A phenylalanine on a strand of UreE, a urease accessory protein from Prochlorococcus marinus, lies among the leucines, lysines and polar residues of the site approached here by a helical minibinder of 89 residues. All structures and statements about binding are computed, and none has been checked by experiment.

Target sequence: MRMNKQIVVTDWIKEKPKLGSFLKLTLSSDERRILRGKRLTDCDQEIILQLPREGKLNDGDILSTNKSNFYVEIVAKKENLIEISSNSKIELIKTAYHLGNRHVELEIEEGILLTKSDYVIKNMLLNFKVNIKNTKKKFFPERGAHSHE

Starting binder sequence: DERREEMMQEFLREARDVLAENLDEETAEYFEQSAYVGFYLLDLSEEELEAALEEAVAIAREAARTGDGDEAIRRLKELIERYEREQEQ

The predicted pose of the binder on its target:
């Protein structure tokens, strides 16, 4: 009879161990902000997050558990996004400013902006001189002024 | 211990590689991770563990020949459940 099958995720580790298996946990950008609670790994194994710090989980993070040599790897989920571009740098900057003012999460890359696909956001973008297209990518929103940092 | 971890890594990597080459990466990853956690949580002797791992590799190889990844996952889960029942004695 086994007494404790509960897998509890407790800490980050700095280096990927030479030995050990990694359960992948694929999480959306929103889910990566939550450090406590039950999750199902990609192979449907229940785990419990009990991480000790504020912040967020990052793509590629390796987490230790209450089980020896048993690790969890965080994988960023591909999400439905809107890719925003423009041949005009100033128009793209204005777009980022207005979306930021409305607290829209953005990933900012050279020449493009990415945000979660949302019909309200798409309608808002009709008022800007930008091109939009649907894409499915891992989403890494910029750390905004609304964070405690 | 390290010896058990090395044995699990060796066998399950073989199973994963066979499935990835012949079916798809998603099935291979699911199989490998399910087998790893399933066997990790069981309290098998080293002899029992090696036998269970050999059976898991055989399941993966059969699925590679038939193209039936869902059957591989089903058989893997049945294998783990069988060893679990034997441990409850």
């Amino acid at each position: 009879m086994r007494m404790n099958k509960q897998i509890v995720v407790t800490d980050w580790i700095k280096e990927k161990p030479k030995l050990g298996s990694f359960l992948k946990l694929t999480l959306s950008s929103d889910e990566r902000r939550i450090l406590r609670g039950k999750r199902l790994t990609d192979c449907d194994q229940e785990i419990i997050l009990q991480l000790p710090r504020e912040g967020k989980l990052n793509d590629g993070d390796i987490l230790s558990t209450n089980k020896s040599n048993f690790y969890v790897e965080i994988v960023a989920k591909k999400e439905n996004l809107i890719e925003i571009s423009s041949n005009s740098k100033i128009e793209l900057i204005k777009t980022a400013y207005h979306l930021g003012n409305r607290h829209v999460e953005l990933e900012i890359e050279e020449g493009i902006l990415l945000t979660k696909s949302d019909y309200v956001i798409k309608n808002m973008l009709l008022n800007f001189k930008v091109n939009i297209k649907n894409t499915k990518k891992k989403f890494f929103p910029e750390r905004g002024a609304h964070s405690h940092e | 211990d390290e010896r058990r971890e090395e044995m699990m890594q060796e066998f399950l990597r073989e199973a994963r590689d066979v499935l990835a080459e012949n079916l798809d990466e998603e099935t291979a990853e699911y199989f490998e991770q399910s087998a790893y956690v399933g066997f990790y949580l069981l309290d098998l002797s080293e002899e029992e563990l090696e036998a269970a791992l050999e059976e898991a590799v055989a399941i993966a190889r059969e699925a590679a020949r038939t193209g039936d990844g869902d059957e591989a996952i089903r058989r893997l889960k049945e294998l783990i459940e069988r060893y679990e029942r034997e441990q409850e004695q």

That phenylalanine is target F70, and at the outset it meets Y36, V37 and Y40 from the binder's second helix. Earlier in the same helix, E29, Y30 and Q33 face target L23, K24, C43 and D44. The first helix lies beside the target loops carrying L19 and N69, while E84 in the fourth pairs with target K5.

## Mutant 1: E6I

E6I, in the first helix, is predicted to strengthen binding. The glutamate rests against target L19, whereas the isoleucine only grazes it, so added contact does not explain the gain. Removing a charge beside a leucine may help. This mutant becomes the running best.

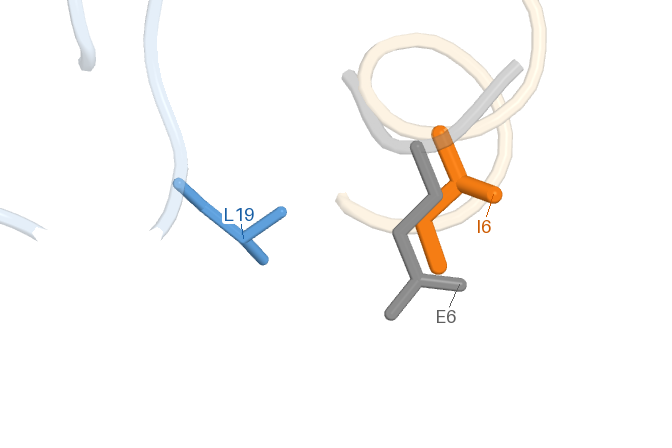
E6I beside target L19, with the old side chain in gray, the new one in orange and the target in blue. Each close-up shows one of several predicted models, with close polar atoms joined by dashes; a bond that most other predictions lack is treated as absent in the text.

## Mutant 2: Q9E

With Q9E, a turn further along, computed binding goes down sharply. The glutamine hydrogen-bonds to the backbone of target G20; glutamate, which lacks the amide donor, merely brushes target L19. Binder Y36 and Y40 also lose contacts, suggesting that the disturbance spreads to the second helix. Q9 stays.

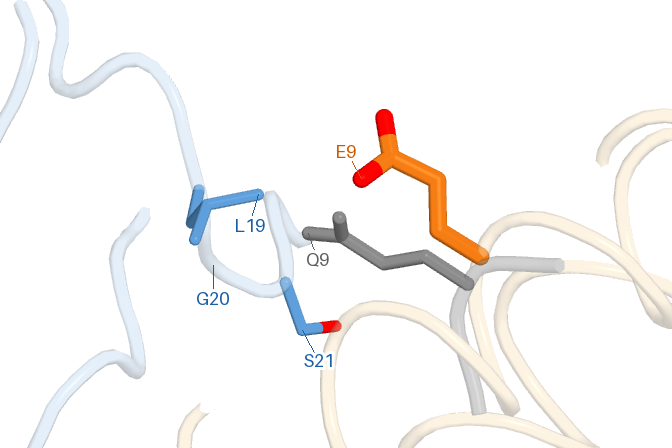
Q9E with target L19, G20 and S21.

## Mutant 3: E29D and Y40N

Together, E29D and Y40N are predicted to destabilize the complex severely. In the running best, E29 forms a salt bridge with target K24, and Y40 lies against target K67 and F70 while bonding to the S68 backbone. With both side chains shortened, the binder cannot be placed reliably. The two effects cannot be separated, and neither replacement is kept.

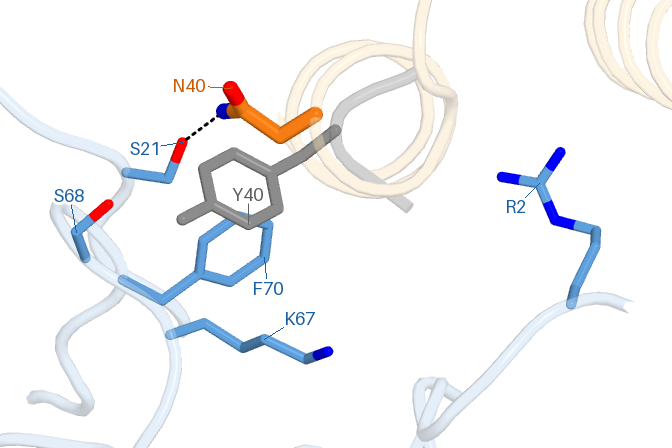
Y40N among target R2, S21, K67, S68 and F70.

## Mutant 4: Y36F and Y40V

Combining Y36F with Y40V makes the modelled interaction much weaker. F36 still meets target S21 and F70 but has no hydroxyl for the N69 backbone, and V40 scarcely reaches F70. Binder Q9 and Q33 lose hydrogen bonds too. Either replacement could be responsible, and both tyrosines remain in the running best.

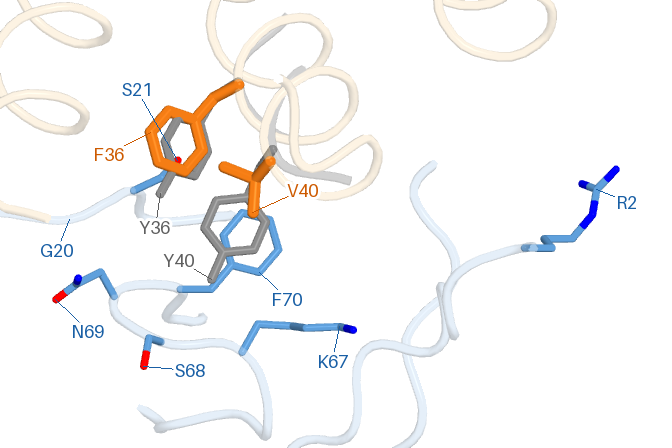
Y36F and Y40V near target S21, K67, S68, N69 and F70.

## Mutant 5: V37I

V37I is predicted to be strongly deleterious. The valine, in the second helix, nestles among target L23, Q45 and F70, and with one more carbon no dependable bound arrangement emerges. The space probably has little room to spare, and valine is retained.

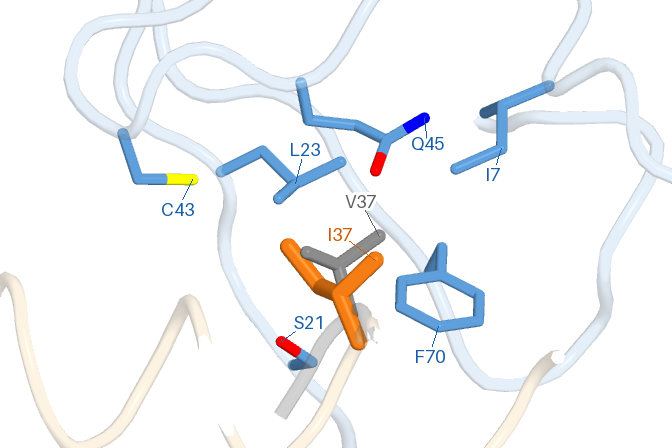
V37I surrounded by target L23, C43, Q45 and F70.

## Mutant 6: L41Q

Computed binding goes down with L41Q, also in the second helix. Like leucine, the glutamine touches target K5, and it adds a backbone hydrogen bond there, but binder Y36 loses its bond to target N69 and Y40 its contact with target K67. The position may prefer a nonpolar side chain. The replacement is dropped.

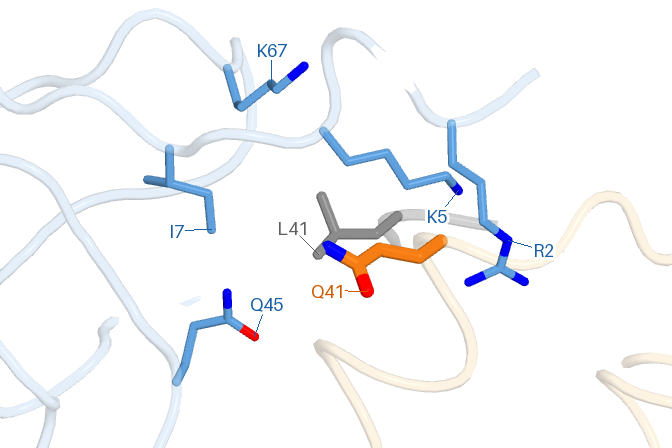
L41Q with target R2, K5, I7, Q45 and K67.

## Mutant 7: Y36I and E84Y

The pair Y36I and E84Y probably weakens the modelled interaction. I36 keeps contact with target S21 but gives up F70 and the bond to the N69 backbone. In the fourth helix, Y84 offers target K5 a hydrogen bond in place of a salt bridge. Either change could carry a cost, and neither goes forward.

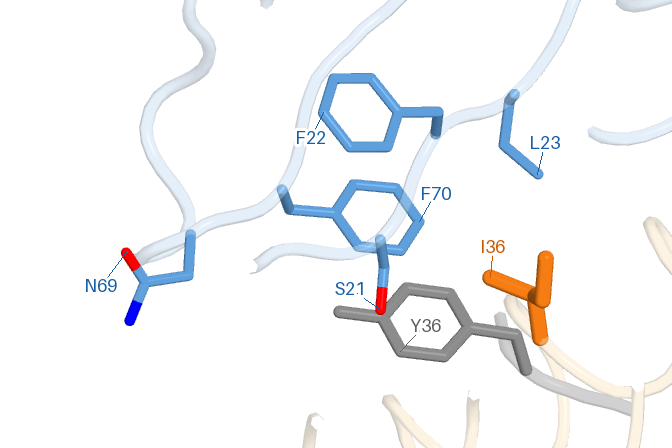
Y36I beside target S21, F22, L23, N69 and F70.

## Mutant 8: Y30I

Y30I is predicted to weaken binding. From the second helix, the tyrosine lies along target D42, C43 and D44 and hydrogen-bonds to D44. Isoleucine preserves the first two contacts but, being shorter and without a hydroxyl, loses D44. New salt bridges elsewhere apparently do not compensate, so Y30 stays.

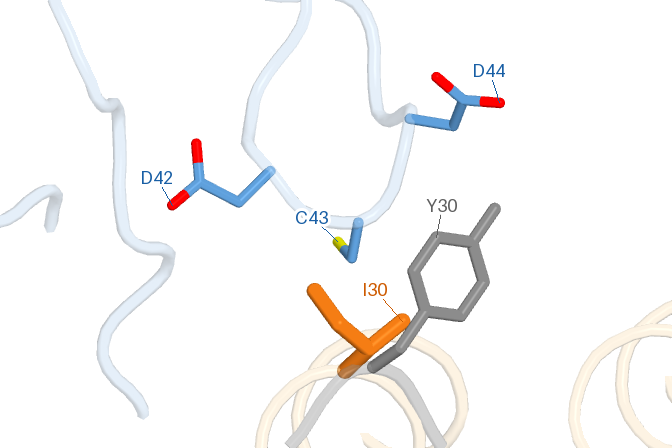
Y30I against target D42, C43 and D44.

## Mutant 9: E29R and V37Y

When E29R accompanies V37Y, computed binding falls steeply. The model gives no trustworthy placement, so the explanation rests on the old contacts: arginine would bring a like charge to target K24, and tyrosine would crowd the space between target L23, Q45 and F70. Either might suffice, and both are discarded.

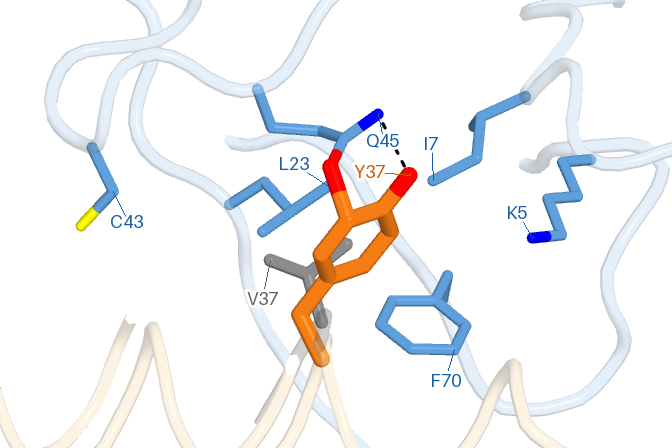
V37Y among target I7, L23, C43, Q45 and F70.

## Mutant 10: L41F

L41F is predicted to stabilize the complex. Where leucine reaches only target K5, phenylalanine spans M3, K5, I7 and K67. The gain plausibly comes from covering a nonpolar patch, to which lysines can contribute through their hydrocarbon stems. The running best now carries E6I and L41F.

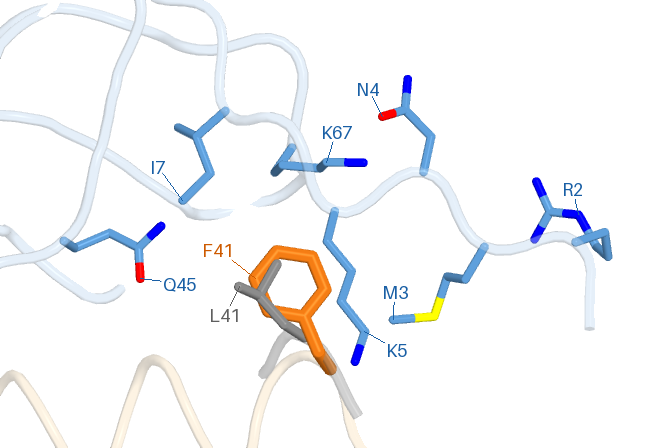
L41F with target M3, K5, I7 and K67.

## Mutant 11: Y40F

The modelled interaction gets weaker with Y40F. The ring still lies against target K67 and F70 and now touches M3, but the hydrogen bond to the S68 backbone disappears with the hydroxyl. Neighbouring binder Y36 also slips off target F70. Both losses may contribute, and the running best is unchanged.

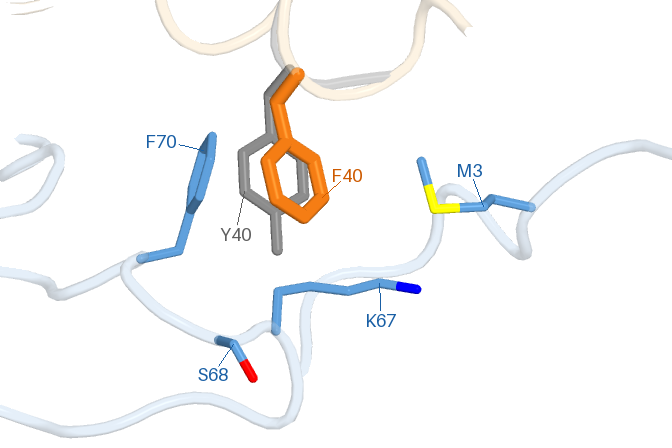
Y40F beside target M3, K67, S68 and F70.

## Mutant 12: F41D

F41D is predicted to weaken binding greatly. Aspartate forms a salt bridge with target K67 but abandons the ring's contacts with M3, K5 and I7. A surface ion pair, which must compete with water, seems a poor exchange for that nonpolar cover. F41 is kept.

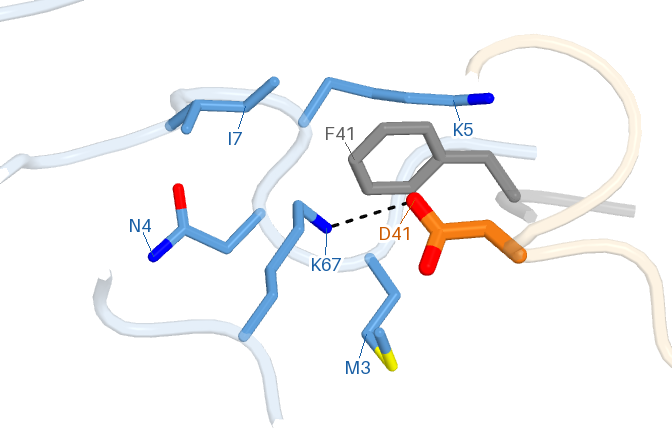
F41D with target M3, N4, K5, I7 and K67.

## Mutant 13: Q33F and F41Y

Introducing Q33F and F41Y together is predicted to be highly deleterious. In the running best, Q33 fits against target L23 and C43 and hydrogen-bonds to the K24 backbone, a bond that a phenylalanine side chain cannot make. F41Y adds a hydroxyl to the ring covering target M3 and I7. The mutant has no reliable bound geometry, the cause remains unassigned, and both replacements are set aside.

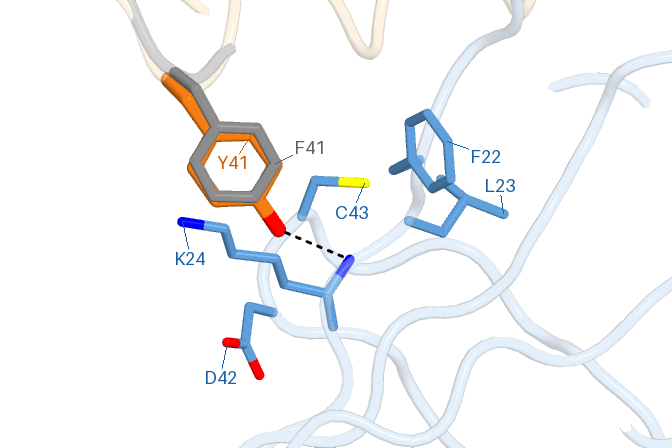
F41Y, with the old binder laid onto the new pose and target F22, L23, K24, D42 and C43 drawn.

## Mutant 14: E84Y

On its own, E84Y lowers computed binding. Glutamate and tyrosine both make only glancing contact with target K5 in these models, so the local contacts do not account for the result. Loss of longer-range attraction to the lysine is one possibility. E84 remains.

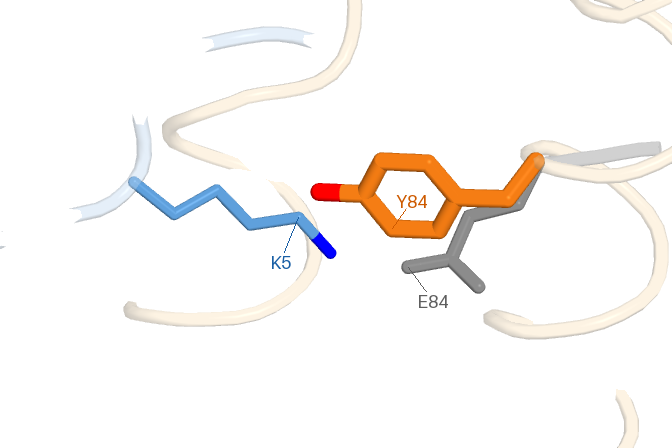
E84Y next to target K5.

## Mutant 15: Y30M

Y30M is predicted to destabilize the complex markedly. Methionine touches only target C43, forfeiting both the contact and the hydrogen bond with D44, and binder V37 comes away from target L23. As with isoleucine, a nonpolar chain appears unable to stand in for the phenol group. The tyrosine is retained.

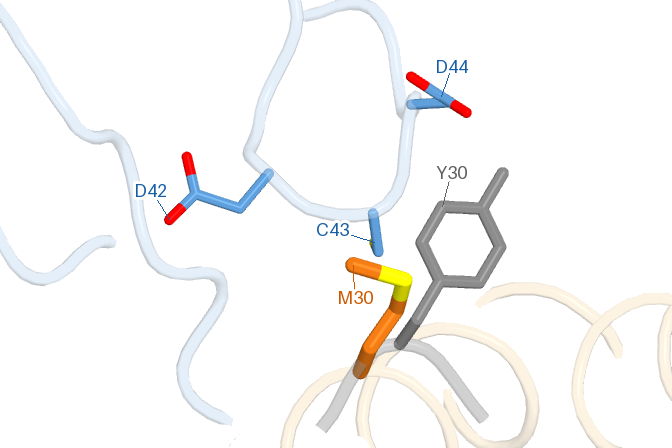
Y30M against target D42, C43 and D44.

## Mutant 16: Q33Y

With Q33Y, the modelled interaction becomes far weaker. No credible complex is found, as in the double mutant containing Q33F. An aromatic ring is probably too bulky where glutamine tucks against target L23 and C43 to reach the K24 backbone. Q33 stays.

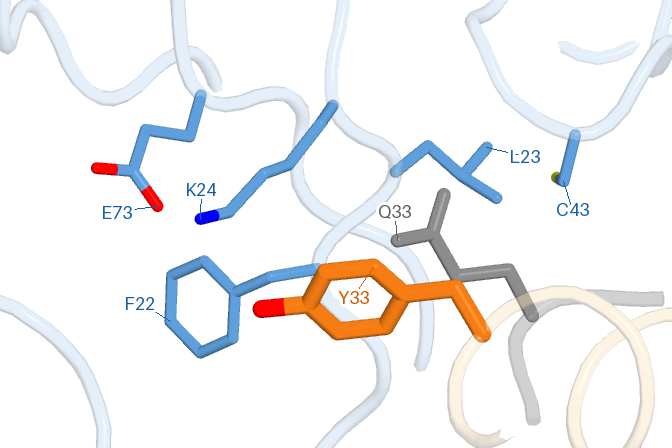
Q33Y near target F22, L23, K24, C43 and E73.

## Mutant 17: E2I

E2I, at the start of the first helix, is predicted to be deleterious. Both side chains rest on target L19, which leaves the loss without a clear local cause, although binder E5 shifts from target L19 and N69 to the G20 backbone. The exchange that helps at binder position 6 does not transfer here, and E2 is kept.

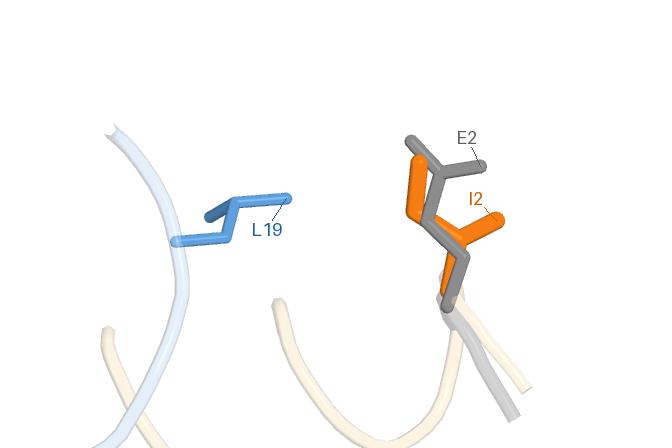
E2I beside target L19.

## Mutant 18: Y36Q and Y40F

With Y36Q and Y40F together, computed binding goes up. Q36 keeps contact with target S21, leaves F70 and gains a hydrogen bond to the backbone of F22 in the target strand. F40 again loses the bond to target S68 and lies against M3, K67 and F70. Elsewhere, binder Q9 bonds to the backbone of target K18.

Because Y40F alone is unfavorable in the same running best, Y36Q makes the difference in this pairing, plausibly because its amide satisfies a backbone group of the strand. Whether it would help beside Y40 is untested. Both replacements are carried forward.

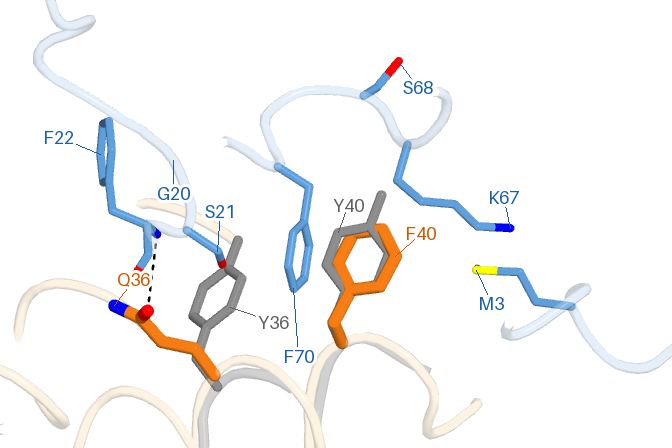
Y36Q and Y40F with target M3, S21, F22, K67, S68 and F70.

## What the target favors

The best design overall is mutant 18, which carries E6I, Y36Q, Y40F and L41F and is predicted to bind much more strongly than the starting design.

Final binder sequence: DERREIMMQEFLREARDVLAENLDEETAEYFEQSAQVGFFFLDLSEEELEAALEEAVAIAREAARTGDGDEAIRRLKELIERYEREQEQ

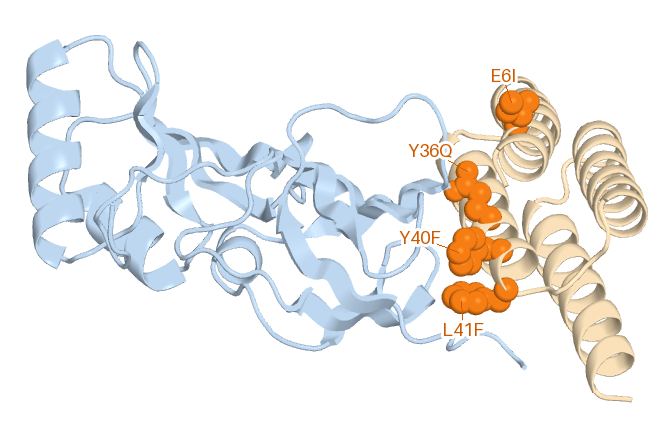
The whole final complex, with the target in pale blue, the binder in pale orange and the side chains that differ from the start as orange spheres.

The predictions favor an interface carried by the binder's second helix, with compact side chains at its centre. Valine suits position 37, against target L23, Q45 and F70, and glutamines at 33 and 36 hydrogen-bond to the target backbone at K24 and F22. Aromatic rings belong on the flanks. On one side, tyrosine at 30 bonds to target D44. On the other, phenylalanine at 41 covers target M3, K5, I7 and K67, and a ring at 40 meets target F70. That ring does better as tyrosine beside binder Y36, but phenylalanine serves well with Q36.

Around this core, the models favor isoleucine at binder position 6 near target L19, glutamine at 9 for the backbone of the same loop, and the original glutamates at 2 and 84. Binder E29 keeps its salt bridge with target K24, although no single replacement tests its worth.

The predictions argue against extra bulk at binder positions 33 and 37, a carboxylate at 9, glutamine or aspartate at 41, and aliphatic substitutes for Y30. They also show that a new hydrogen bond or salt bridge need not improve computed binding, and that a replacement unfavorable alone can belong to a favorable pair.